# Nanobody variants against a RelE/ParE family toxin

The target is a type II toxin-antitoxin system RelE/ParE family toxin: MAWHVELIPDAEAELLSLPPDMCARFLHIAEMLAEFGPQRVGMPHVRPLEGKLWEIRMTGWDGIARAIYVTRTGQRLVVLHVFVKKTQKTPRRAIETAVARMKED

The starting nanobody, numbered sequentially like the target: EVQLLESGGGEVQPGGSLRLSCAASGFTDSNEIWHWYRQAPGKQREWVSTIISGGSTVYAESVKGRFTISRDNAKNTLYLQMSSLRAEDTAVYYCARVTLGGSLRTVWGQGTLVTVKP

Backbone model:
Amino acid sequence: MAWHVELIPDAEAELLSLPPDMCARFLHIAEMLAEFGPQRVGMPHVRPLEGKLWEIRMTGWDGIARAIYVTRTGQRLVVLHVFVKKTQKTPRRAIETAVARMKED
Amino acid sequence: EVQLLESGGGEVQPGGSLRLSCAASGFTDSNEIWHWYRQAPGKQREWVSTIISGGSTVYAESVKGRFTISRDNAKNTLYLQMSSLRAEDTAVYYCARVTLGGSLRTVWGQGTLVTVKP
């Protein structure tokens, strides 16, 4: 069953601003998510964060990037926020940004 | 409708070169993210290279320094220049193009076979 991977406009802009290797990693994972769905893709590519939020994990040569998403009805995976990070832990600010964007839809 | 058609595959000896082309038709979006992938017999499909809007490129480690991805926007065509070819480069090579408007969508070509013979 196909899933629909969507990015809200702010997240799309953030994706296109990533280093090229992180952008390519995201696109590879997104293709798997569209084809197989988030349950079947699973770790190490996606993991739960808090509440309804999940993250896509992109690791590359020079760093770590994450995409925070929510699932919605109709097999839709909506990416809310894309960012680079210095450590493995997702920053509180990134979660707050994603929550705010989730409420604005 | 939208289509991608690869060409330029064939047989070469180790150390040889080939240029693959991928002609796109039917696309109306302005976001031009393209990939090359390859699949050897009995193996999973493997990412080779990506070119992103704005022209930035990235390569799999196994092909860095030997393969060059490029595009010609006027001809709506993606290229992969392959040099210093090795037996492990034998595979069907696929072009892919990603659009981001609405749902993220990847369109795949039919593939072109590259065989590196001893």

All structures and outcomes here come from computed predictions of the interface, not from measurements of binding.

## The CDR3 and CDR1 loops

G102T, in the binder's CDR3, leaves predicted binding about the same. Gly102 only grazes target Val5, Glu6 and Leu7, and threonine only grazes Glu6. The added side chain finds no real partner, and the starting design remains the running best.

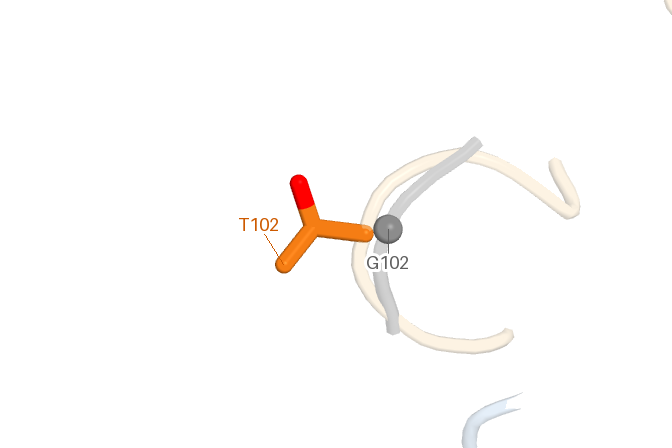
G102T, with no target residue near enough to draw; close-ups show the old side chain in gray, the new one in orange and target residues in blue. These views use one predicted model apiece and draw its polar contacts as dashes; the description keeps to bonds found in a majority of the models.

N31G, in CDR1, is expected neither to help nor to hurt. Asn31 hydrogen bonds to target Glu12, whereas glycine has no steady contact. The bond appears dispensable, perhaps because water can satisfy the glutamate about as well. Asn31 stays.

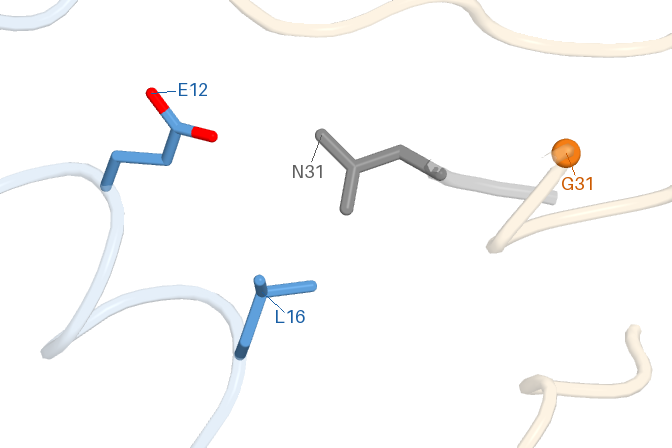
N31G beside target Glu12 and Leu16.

S103R, in CDR3, is predicted to bind better. Serine merely brushes His4, Val5 and Glu6 on a target strand. Arginine lies against His4 and Glu6 and forms a salt bridge with Glu6, which probably outweighs the like charge of nearby target Arg76. Binder Gly102 also gains a backbone-to-backbone hydrogen bond with target Leu7, suggesting a loop better seated along the strand. This variant becomes the running best.

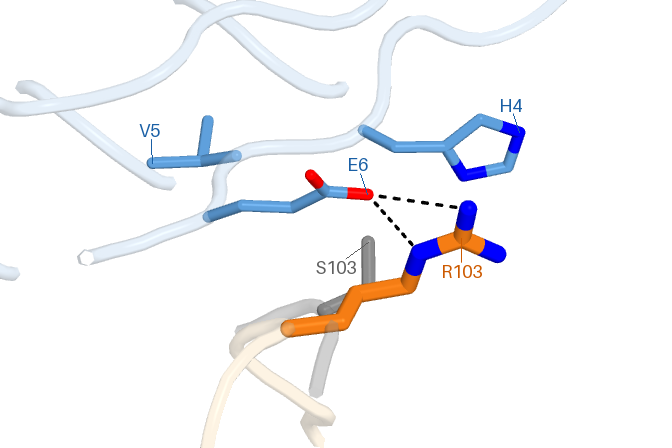
S103R with target His4, Val5 and Glu6.

With L104Y, at the next CDR3 position, predicted binding is much weaker. Leu104 makes a backbone hydrogen bond with target Val5 and rests against Val5, Leu7 and Leu27. Tyrosine keeps all this, reaches target Ala30 and hydrogen bonds to target Glu31, while binder Ile33 gains contact with target Leu16. However, the bond between binder Gly102 and target Leu7 disappears. The large ring may push the loop out of line, at a cost the added contacts do not repay. Leu104 stays.

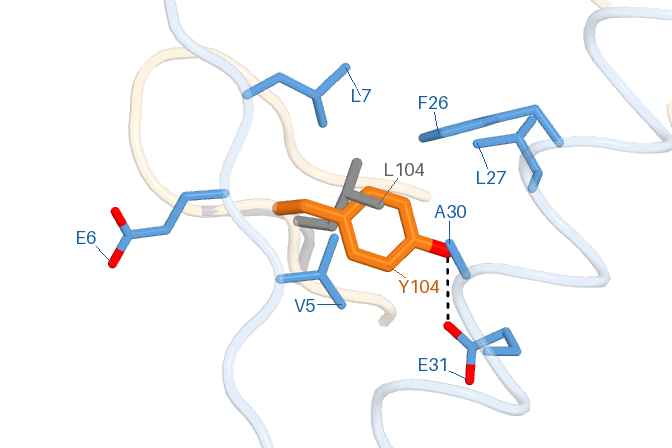
L104Y among target Val5, Leu7, Phe26, Leu27, Ala30 and Glu31.

G102S makes the nanobody less likely to bind, by the model. In the running best, the backbone of Gly102 hydrogen bonds to target Leu7 and Glu12. Serine loses both bonds and only skims Glu6 and Leu7, and gains elsewhere, including a hydrogen bond from binder Arg103 to target His4, do not compensate. Glycine, which is retained, probably permits the backbone shape these bonds need. That would also explain why threonine is harmless in the starting design, where the bonds have not formed.

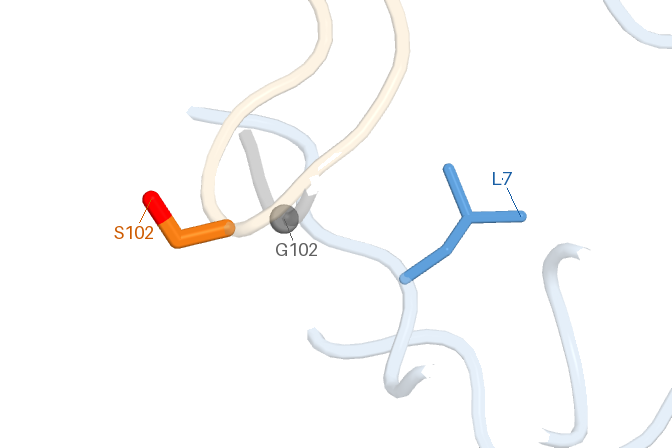
G102S next to target Leu7.

L104T is expected to hurt. Threonine preserves the backbone pairing with target Val5, still touches it and adds another hydrogen bond to its backbone. It gives up leucine's contacts with target Leu7 and Leu27, so a short, polar side chain seems to leave this hydrophobic site underfilled. The change is dropped.

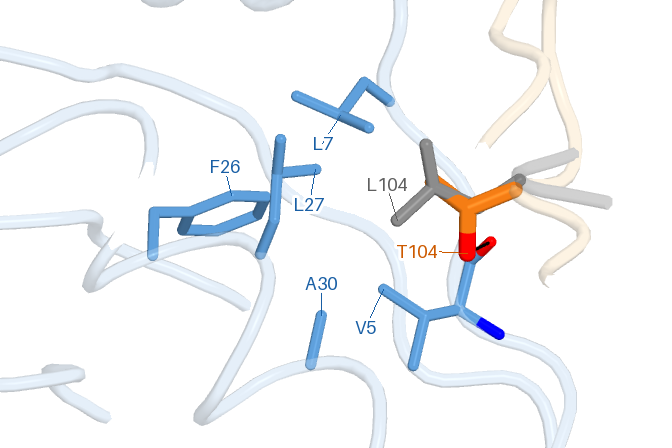
L104T with target Val5, Leu7, Phe26, Leu27 and Ala30.

## CDR2 and the CDR3 contacts with strand and helices

S53G, in CDR2, makes no appreciable difference to predicted binding. Neither serine nor glycine holds a steady contact with the target, so removing the hydroxyl takes nothing obvious from the interface. Ser53 stays.

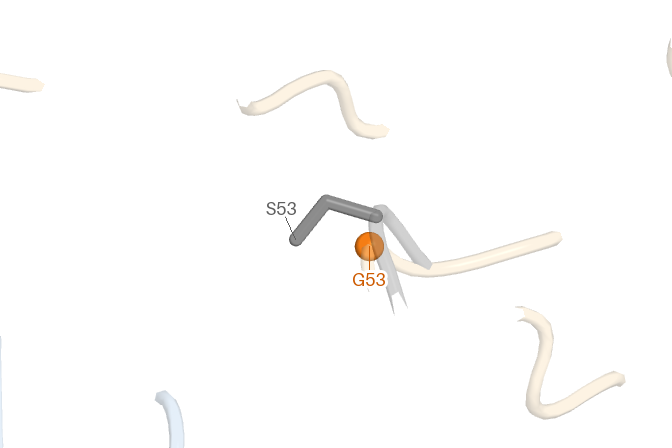
S53G, with no target residue close enough to be shown.

L100N, in CDR3, is predicted to bind far worse. Leu100 lies against Glu12 and Leu16 on a target helix. With asparagine, the model cannot place the nanobody reliably, so there are no new contacts to compare. A plausible reading is that a polar amide, although similar in size, cannot replace leucine's nonpolar packing. Leu100 is kept.

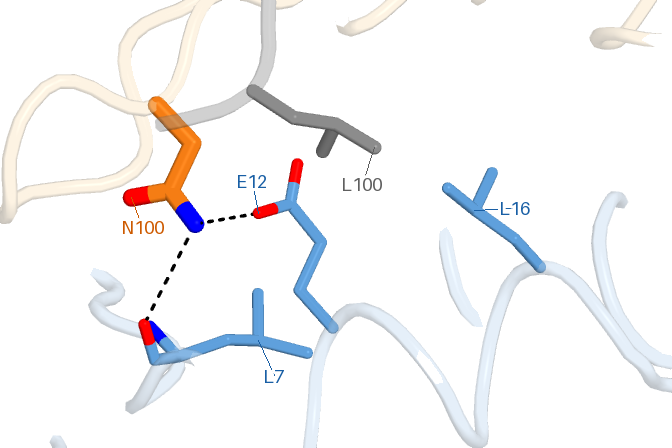
L100N near target Leu7, Glu12 and Leu16.

L104I makes the design more likely to bind, by the model. Isoleucine retains the backbone bond to target Val5 and the packing against Val5 and Leu7, but touches target Phe26 in place of Leu27. With size and hydrophobicity nearly unchanged, the gain probably comes from shape. Branching at the beta carbon also suits an extended backbone, although threonine indicates that branching alone is not enough. The running best now carries S103R and L104I.

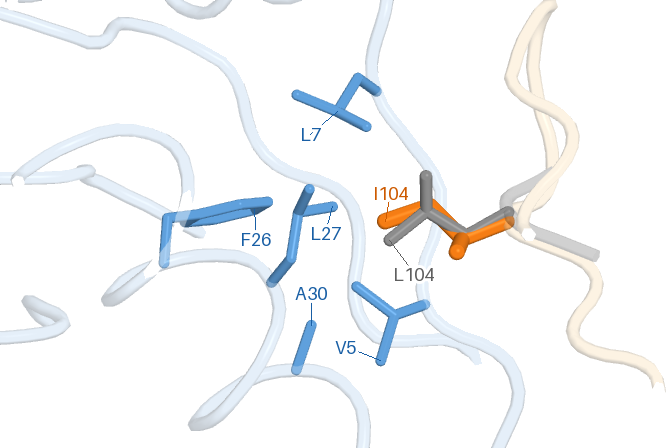
L104I among target Val5, Leu7, Phe26, Leu27 and Ala30.

Predicted binding is weaker with T106A, further along CDR3. Thr106 both hydrogen bonds to target Glu31 and packs against it, whereas alanine hardly reaches it. Binder Trp47 also loses contact with target His28. The missing hydroxyl and reduced contact surface are the likely causes, and Thr106 stays.

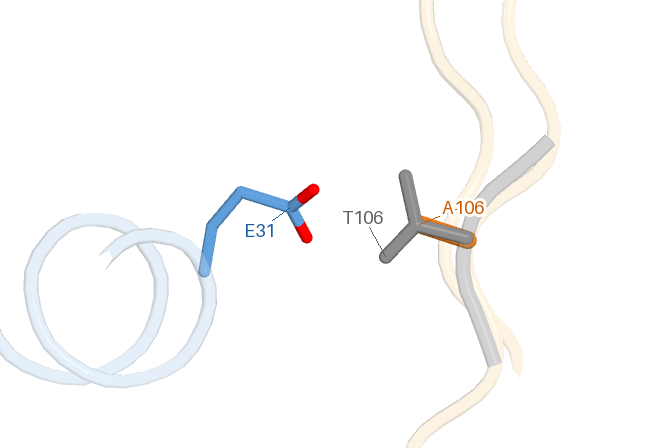
T106A beside target Glu31.

R103T is predicted to bind worse. Like the original serine, threonine makes only glancing contact with target His4, Val5 and Glu6, so arginine's packing and salt bridge are gone. Binder Gly102 also loses its bond to target Glu12, binder Val58 its contact with target Ala24, and binder Arg45 its salt bridge with target Glu35. Both short hydroxyl side chains thus trail arginine, which suggests that reach and positive charge matter here. Arg103 is retained.

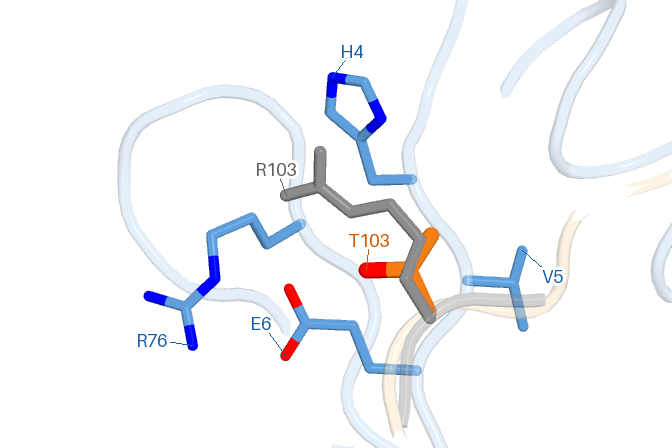
R103T with target His4, Val5, Glu6 and Arg76.

I104W is expected to hurt greatly. Isoleucine fits against target Val5, Leu7 and Phe26, but the tryptophan variant yields no trustworthy arrangement of the complex. Taken with the tyrosine result, this suggests that the site cannot hold a large aromatic ring while the loop stays fully paired with the target strand. Ile104 stays.

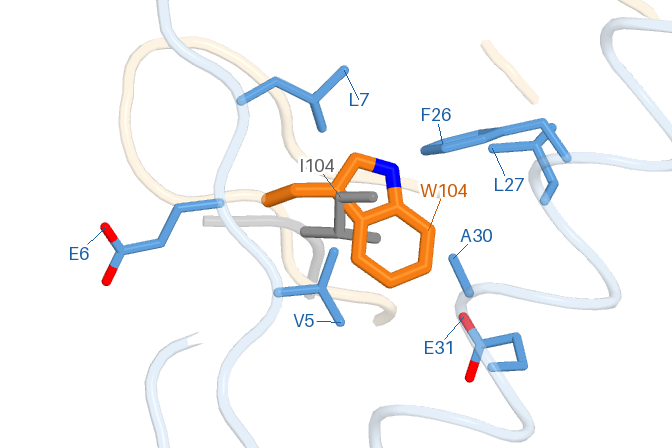
I104W among target Val5, Leu7, Phe26, Leu27, Ala30 and Glu31.

## The target helix from Pro20 to Glu31

V58S, in CDR2, is about as likely to bind as the running best, by the model. Valine touches target Pro20, Asp21 and Ala24, and serine keeps Pro20 and Asp21. Other contacts shift in both directions: binder His35 moves from target Leu27 to Ala24, binder Trp47 gains target Asp21, and binder Tyr37 loses its hydrogen bond to target His28. The position seems to tolerate a small polar residue, but the change is not carried forward.

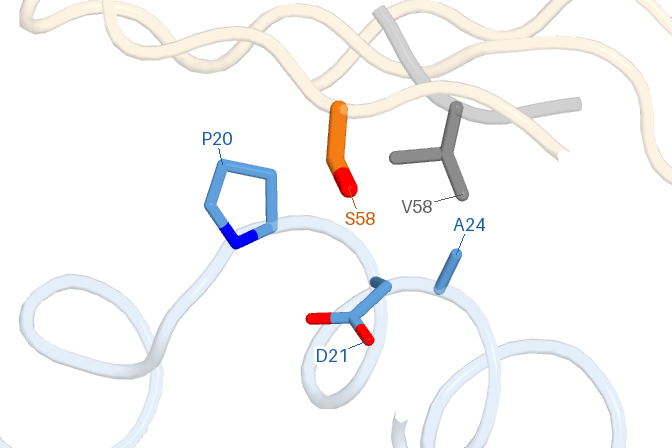
V58S with target Pro20, Asp21 and Ala24.

T50M, also in CDR2, weakens predicted binding. Thr50 sits against target Ala24, and methionine extends to Pro20 as well. Binder Trp47 gains contact with target Ala24, but binder Ile52 loses Pro20, and the links from binder Tyr37 and Arg45 to target His28 and Glu35 break. The longer side chain may displace its neighbour and shift the nanobody on the helix. Thr50 is kept.

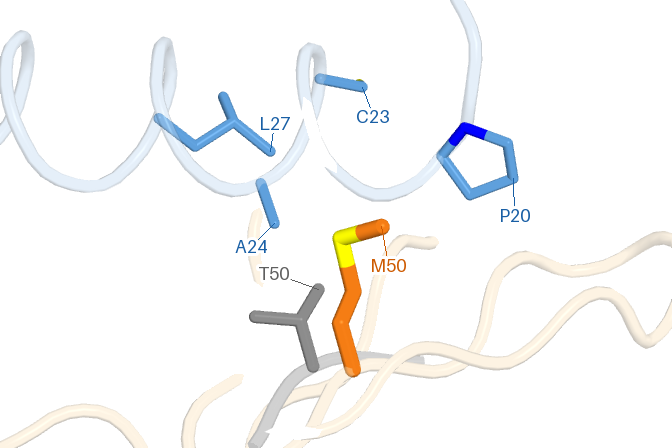
T50M facing target Pro20, Cys23, Ala24 and Leu27.

I52L, in the same loop, is expected to help. Both isomers pack against target Pro20 and Cys23, and the only other difference is a lost salt bridge between binder Arg45 and target Glu35. The contacts do not explain the gain, though leucine's shape may simply suit this surface. I52L joins S103R and L104I in the running best.

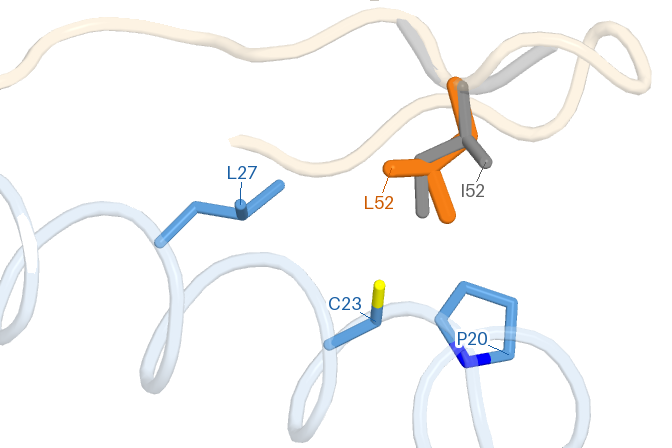
I52L beside target Pro20, Cys23 and Leu27.

With S56H, in CDR2, predicted binding is essentially unchanged. Serine and histidine each rest against target Pro20, so there appears to be room for the ring but no further partner for it. Ser56 stays.

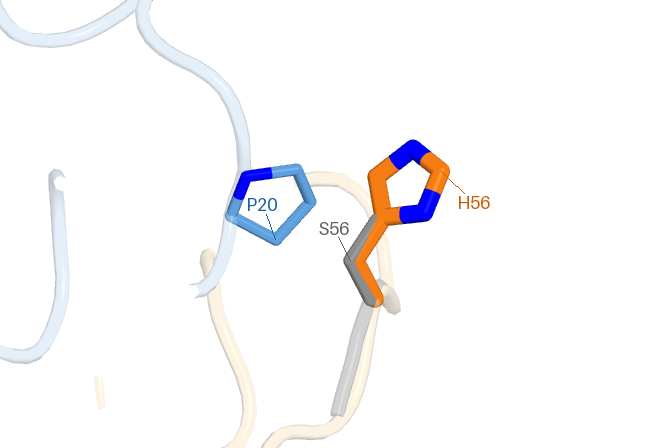
S56H next to target Pro20.

L52F is predicted to bind about as well as the running best. Phenylalanine keeps target Pro20 and Cys23 and adds Ala24, which binder Thr50 stops touching. The salt bridge from binder Arg45 to target Glu35 returns. The ring appears to redistribute packing without improving it, and Leu52 is retained.

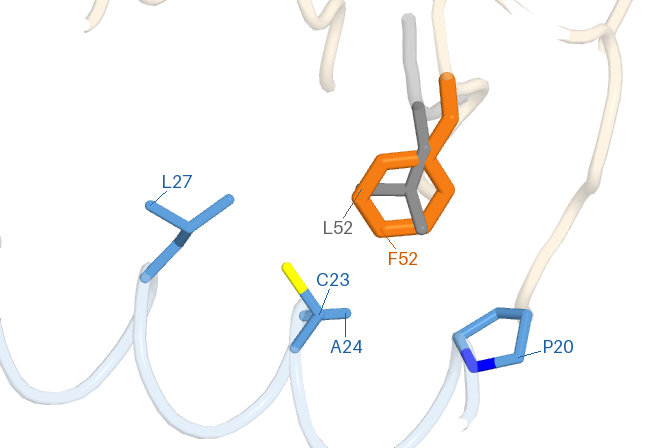
L52F with target Pro20, Cys23, Ala24 and Leu27.

T106K, in CDR3, makes the design far less likely to bind, by the model. Lysine replaces threonine's hydrogen bond and packing at target Glu31 with a salt bridge. Meanwhile binder His35 loses target Leu27, and binder Tyr37 loses both its hydrogen bond and its packing with target His28. The charges match, but lysine may be too long to let the neighbouring surface settle on the helix, much as alanine seems too short to engage Glu31. The change is dropped.

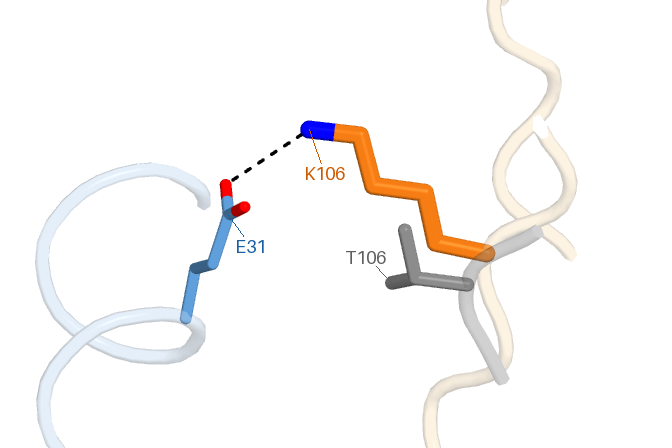
T106K beside target Glu31.

## The whole interface

The best design overall carries S103R, L104I and I52L. It is predicted to bind far better than the starting nanobody, and its interface is modelled with confidence.

Its sequence is: EVQLLESGGGEVQPGGSLRLSCAASGFTDSNEIWHWYRQAPGKQREWVSTILSGGSTVYAESVKGRFTISRDNAKNTLYLQMSSLRAEDTAVYYCARVTLGGRIRTVWGQGTLVTVKP

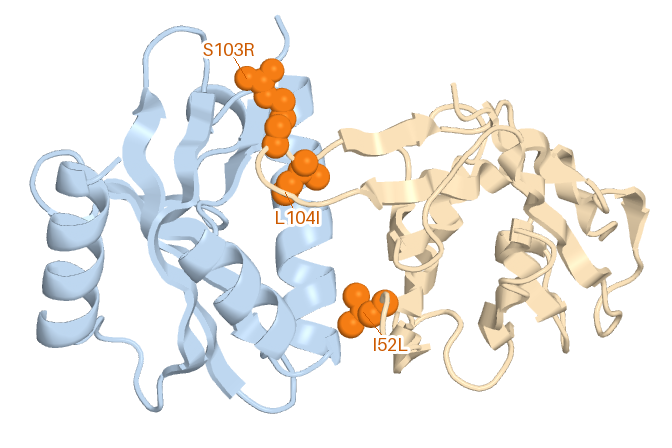
The final complex, with the target in pale blue, the binder in pale orange and the side chains that differ from the start as orange spheres.

The predictions favor a CDR3 that pairs its backbone with the target strand at Val5 and Leu7. On the binder, that goes with glycine at 102, arginine at 103 to reach target Glu6, and a medium-sized aliphatic residue at 104, preferably isoleucine, against target Val5, Leu7 and Phe26. On either side, they favor a hydrophobic leucine at 100 against target Glu12 and Leu16, and a compact hydrogen bond donor, threonine, at 106 for target Glu31.

Along the helix, the predictions favor leucine at binder position 52 against target Pro20 and Cys23, with phenylalanine about equal, and the short threonine at 50 over target Ala24. In the final model, binder Ile33 and His35 cover target Leu27, framework Tyr37 and Trp47 meet target His28, and framework Trp108 bonds to target Glu31, although no variant tests these directly. Binder positions 31, 53, 56 and 58 each tolerate the one change tried.

What the predictions disfavor in the binder is a large aromatic at 104, a small polar residue at 100, 103 or 104, serine at 102 once the backbone bonds are in place, methionine at 50, and alanine or lysine at 106. An added hydrogen bond or salt bridge is not expected to help when it comes at the cost of strand pairing or neighbouring packing.